User: The target is the damage-inducible protein DinB from Chloroflexota.
Target sequence: MERMINRDGLMALYSYNAYANGLLLDTVEKLTEEQFSRRCSPSHGSVRSLLLHMLECEAFFLAQCQGQRFELEVASLPALADIRRQWRQLAEEQQGWITSLTHAGLTRQVRLELRGQELVFAVWELLLQAVVHSVHHRGELSVVCTGLGYPLPTMDIILHFIKQRGQSWPFD
Starting binder: GSIRFTLENFFHSQQIGELRMEARARLARSDSPADAAESEAIEDELDELQERISNGDISNEEVDAELARLRARVRRIAQ

Advisor: All structures and binding outcomes here are computed predictions, not assay measurements.

User: What does S2K do in the binder's strand, where Ser2 hydrogen-bonds to the target's Glu73?

Advisor: Predicted affinity holds steady, so Ser2 stays. Lys2 forms a salt bridge with the target's Glu71 instead, perhaps just trading one polar contact for another.

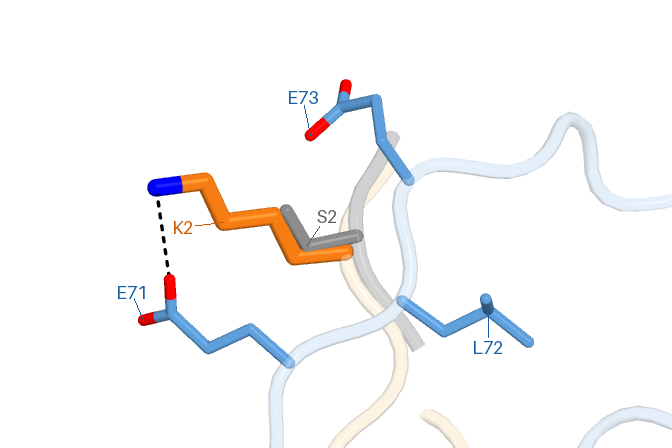
S2K beside Glu71 and Glu73, with the old side chain gray, the new one orange and target residues blue. Dashes in these pictures mark polar contacts in a single prediction; the text goes by what most predictions agree on, which may be fewer bonds.

User: And H12R? His12, in the binder's first helix, only grazes the target's Arg115.

Advisor: Predicted affinity is about the same, and the substitution is dropped. Arg12 brings a like charge near Arg115, apparently at little cost.

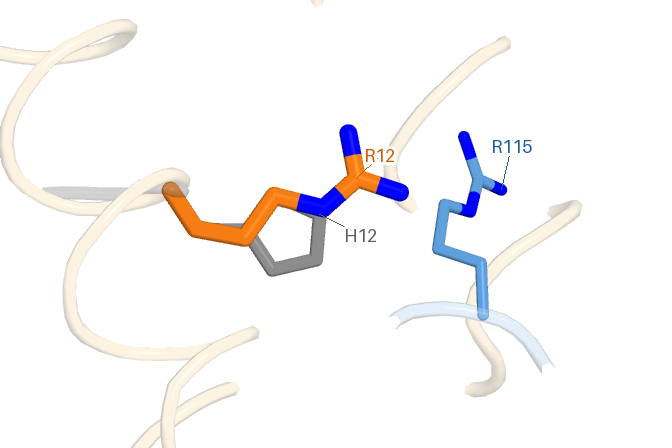
H12R beside the target's Arg115.

User: What about R24I with E43R? The binder's Arg24 hydrogen-bonds to the backbone of target Arg39, and its Glu43 salt-bridges that residue.

Advisor: The pair leaves predicted affinity level and is not kept. Ile24 rests against the target's Pro42, while Arg43 meets Arg39 with a like charge. New contacts from binder Arg20 and Met21 to target Ser43 may offset the lost bridge.

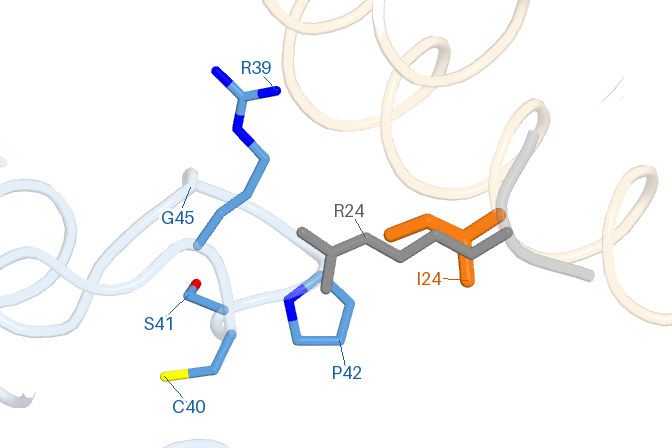
R24I near the target's Arg39 and Pro42.

User: How do R4E and F11V fare? Arg4, in the binder's strand, has no lasting target contact, and Phe11 lies against the target's Leu114.

Advisor: Predicted affinity rises, making this the best design so far. Glu4 salt-bridges the target's Arg69, and Val11 still reaches Leu114. Binder Phe5 gains a backbone hydrogen bond with target Phe70, and binder Ser13 bonds to target His53. Charge pairing may secure the strand, though this variant cannot separate the two substitutions.

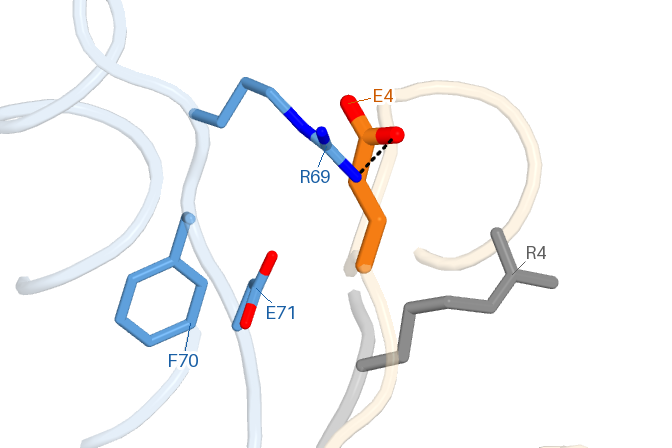
R4E beside the target's Arg69, Phe70 and Glu71.

User: What if E4Y replaces the glutamate paired with Arg69?

Advisor: Predicted affinity falls, so Glu4 remains. Tyr4 merely brushes the target's Phe70. The salt bridge disappears, along with hydrogen bonds from binder Ser2 and Phe5, suggesting that the acid helps hold the whole strand in place.

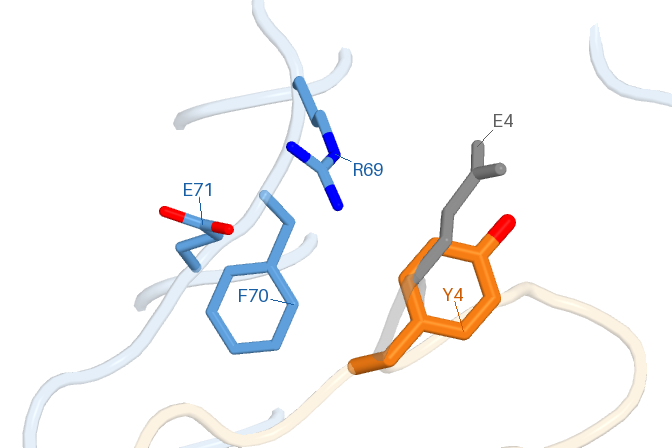
E4Y beside the target's Arg69 and Phe70.

User: And L7A with R24V? In the binder's first helix, Leu7 nestles against target Phe60, Leu112 and Leu114, and Arg24 against Pro42.

Advisor: This variant is set aside because predicted affinity falls. Ala7 reaches only Leu114, Val24 makes no stable contact, and the strand loses its bridge to Arg69. Underfilling the hydrophobic patch is a plausible cause, but either substitution could contribute.

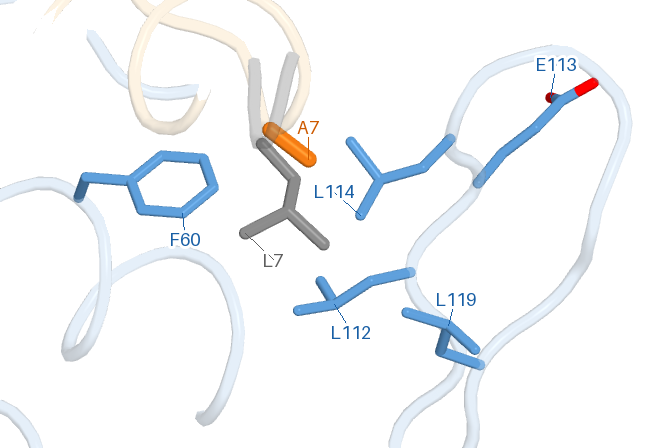
L7A near the target's Phe60, Leu112 and Leu114.

User: What happens with T6Y and H12N? The binder's Thr6 and His12 hardly touch target Phe60 and Arg115, respectively.

Advisor: There is no real change in predicted affinity, and neither is kept. Tyr6 remains peripheral. Asn12 hydrogen-bonds to Arg115, but binder Glu8 loses its salt bridge there, possibly cancelling the gain.

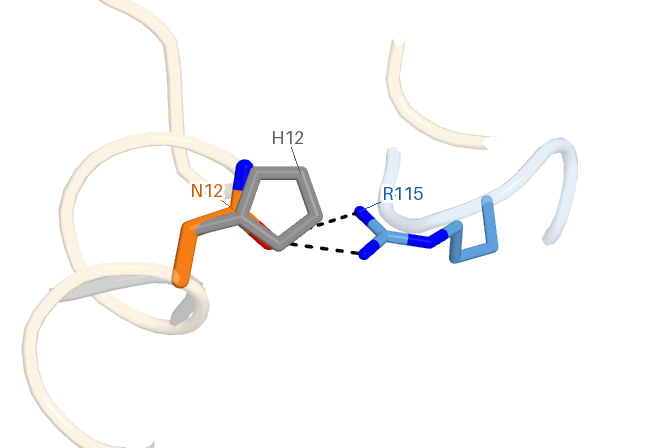
H12N beside the target's Arg115.

User: What about F5Y? Phe5, in the loop after the binder's strand, contacts target Phe60, Phe70 and Leu72, with a backbone hydrogen bond to Phe70.

Advisor: Predicted affinity rises, and Tyr5 joins the best design so far. It makes the same contacts, with a ring that still suits these nonpolar neighbors, so the contacts do not explain the gain.

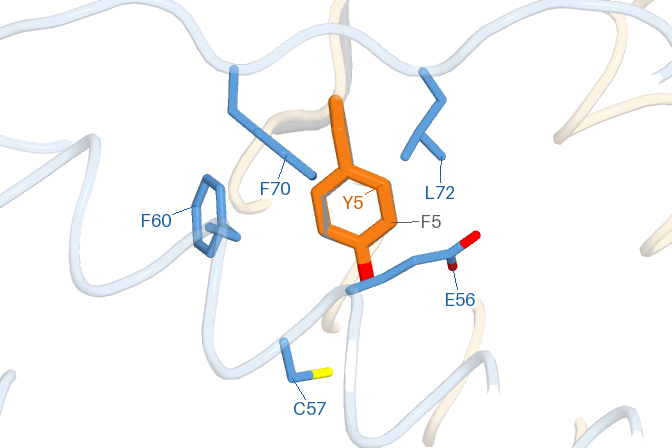
F5Y among the target's Phe60, Phe70 and Leu72.

User: And L7M with F10M? Binder Leu7 sits on target Phe60, Leu112 and Leu114, and Phe10 on Cys57, Phe61 and His133.

Advisor: Together they make predicted affinity fall and are discarded. Met7 keeps the same partners, while Met10 exchanges His133 for Phe60. Flexible methionines may fill this surface less snugly, although neither is tested alone.

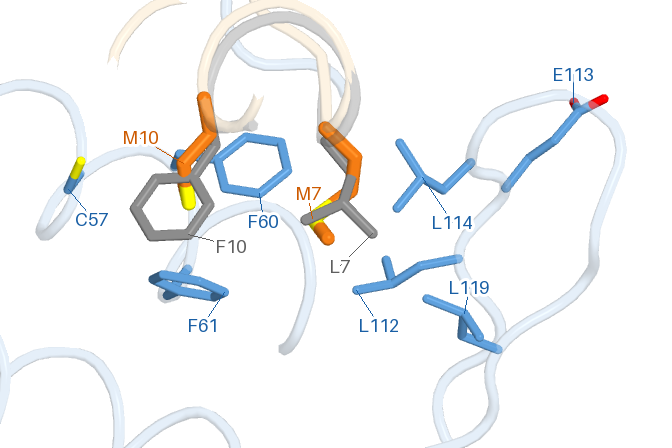
L7M and F10M near the target's Cys57, Phe60, Phe61 and Leu114.

User: How about L7F with G17A? Binder Leu7 has those same three partners, and Gly17, further along the helix, skims target Pro42 and Ser43.

Advisor: With these, predicted affinity rises, giving a new best design so far. Phe7 adds the target's Phe61 to its partners. Ala17 settles against Ser43, whose backbone now hydrogen-bonds to binder Arg20. Fuller hydrophobic packing and alanine's preference for helices could both help, so the credit stays with the pair.

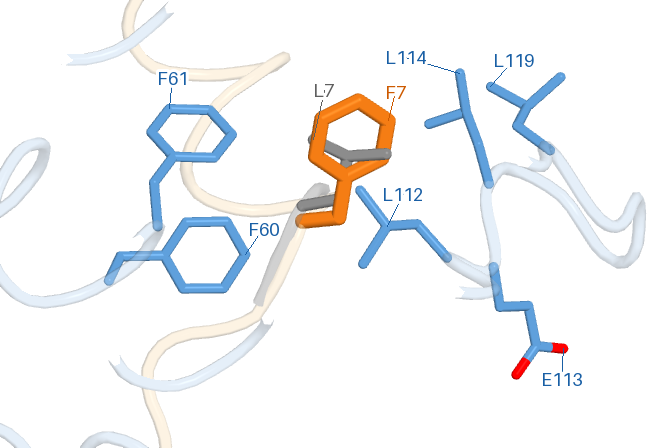
L7F among the target's Phe60, Phe61, Leu112 and Leu114.

User: What do E4Q and S13D do? Binder Glu4 salt-bridges target Arg69, and Ser13 hydrogen-bonds to target His44 and His53.

Advisor: Predicted affinity falls, and both are dropped. Gln4 hydrogen-bonds to Arg69 but lacks the charge for a salt bridge, while Asp13 scarcely reaches the histidines. Either loss could matter, and the first would fit the result with Tyr4.

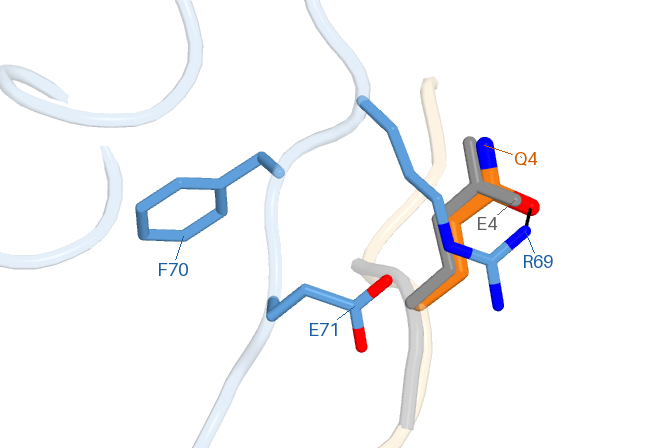
E4Q beside the target's Arg69 and Glu71.

User: And S2G, given that binder Ser2 now hydrogen-bonds to target Glu71?

Advisor: Predicted affinity hardly moves, and Ser2 is retained. Gly2 makes little contact, and binder Gly1 loses its backbone bond to target Val74. As with Lys2, the strand's tip seems tolerant.

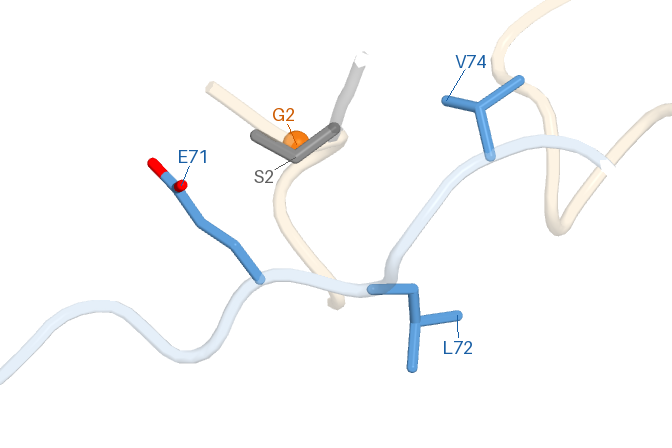
S2G near the target's Glu71, Leu72 and Val74.

User: What about M21E with N55D? Binder Met21 lies on target Pro42 and Ser43. Asn55, in the binder's second helix, touches target Val74 and hydrogen-bonds to the Ala75 backbone.

Advisor: Here predicted affinity falls, so neither carries forward. Glu21 keeps its neighbors, Asp55 loses the hydrogen bond, and binder Ser13 releases both histidines. Placing acids against uncharged surfaces may cost hydration without providing a compensating partner.

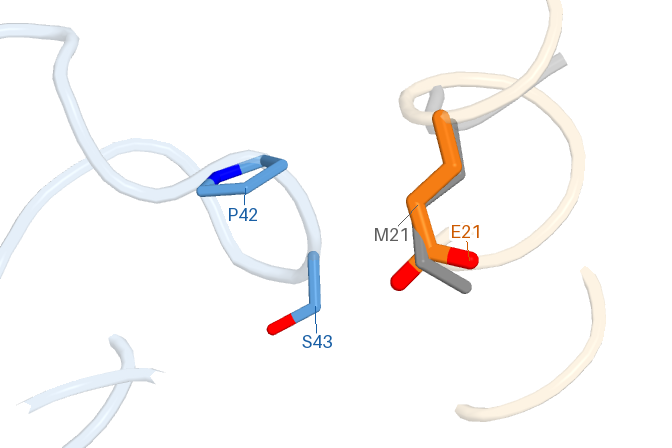
M21E beside the target's Pro42 and Ser43.

User: And D64E? Asp64, in the binder's third helix, salt-bridges target Arg115.

Advisor: Predicted affinity is essentially unchanged, so Asp64 stays. Glu64 keeps the bridge and adds packing, but binder Glu8 loses its own bridge, perhaps because the two acids compete for Arg115.

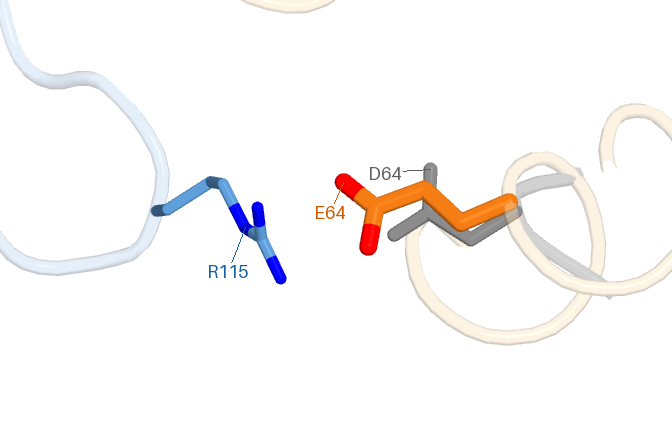
D64E beside the target's Arg115.

User: What of I3Q with Q15D? Binder Ile3 touches target Val74 and pairs its backbone with Leu72, while Gln15 grazes target Arg115.

Advisor: They leave predicted affinity where it was and are not adopted. Gln3 loses Val74 but keeps the backbone bond, which may matter more, and Asp15 stays marginal. Binder Ser13 again loses both histidine bonds, so these seem dispensable here.

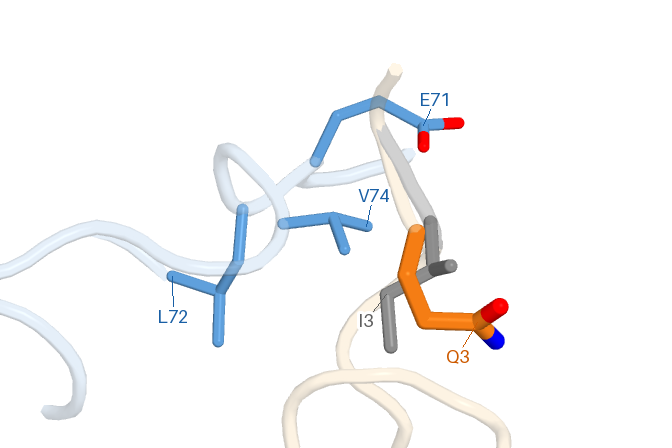
I3Q near the target's Leu72 and Val74.

User: Which design is best overall?

Advisor: The one carrying R4E, F5Y, L7F, F11V and G17A. Its predicted affinity is far above the starting design's, and its interface is modelled with confidence.
Final sequence: GSIEYTFENFVHSQQIAELRMEARARLARSDSPADAAESEAIEDELDELQERISNGDISNEEVDAELARLRARVRRIAQ

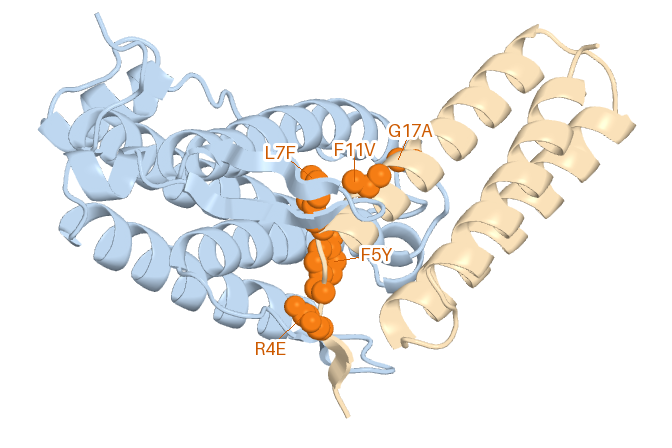
The final complex, with the target pale blue, the binder pale orange and side chains that differ from the start as orange spheres.

User: What does this target want from a binder?

Advisor: The predictions favor a short strand whose backbone pairs with the target's Phe70, Leu72 and Val74, with glutamate at binder position 4 facing Arg69. They also favor aromatic binder residues over the target's hydrophobic patch: Tyr5 on Phe60, Phe70 and Leu72, Phe7 on Phe60, Phe61, Leu112 and Leu114, and Phe10 on Cys57 and Phe61. Valine suffices at position 11.

Further along, binder Ala17, Arg20 and Met21 cover the target's loop around Pro42 and Ser43. Binder acids meet the target's arginines, Glu8 and Asp64 at Arg115 and Glu43, Asp44 and Asp47 at Arg39, though individual bridges there appear expendable. Binder positions 2, 3, 6, 12 and 15 tolerate the substitutions tried.

The predictions argue against losing the negative charge at position 4. With less certainty, since these came in pairs, they disfavor alanine at 7, valine at 24, methionines at 7 and 10, and acids at 13, 21 and 55.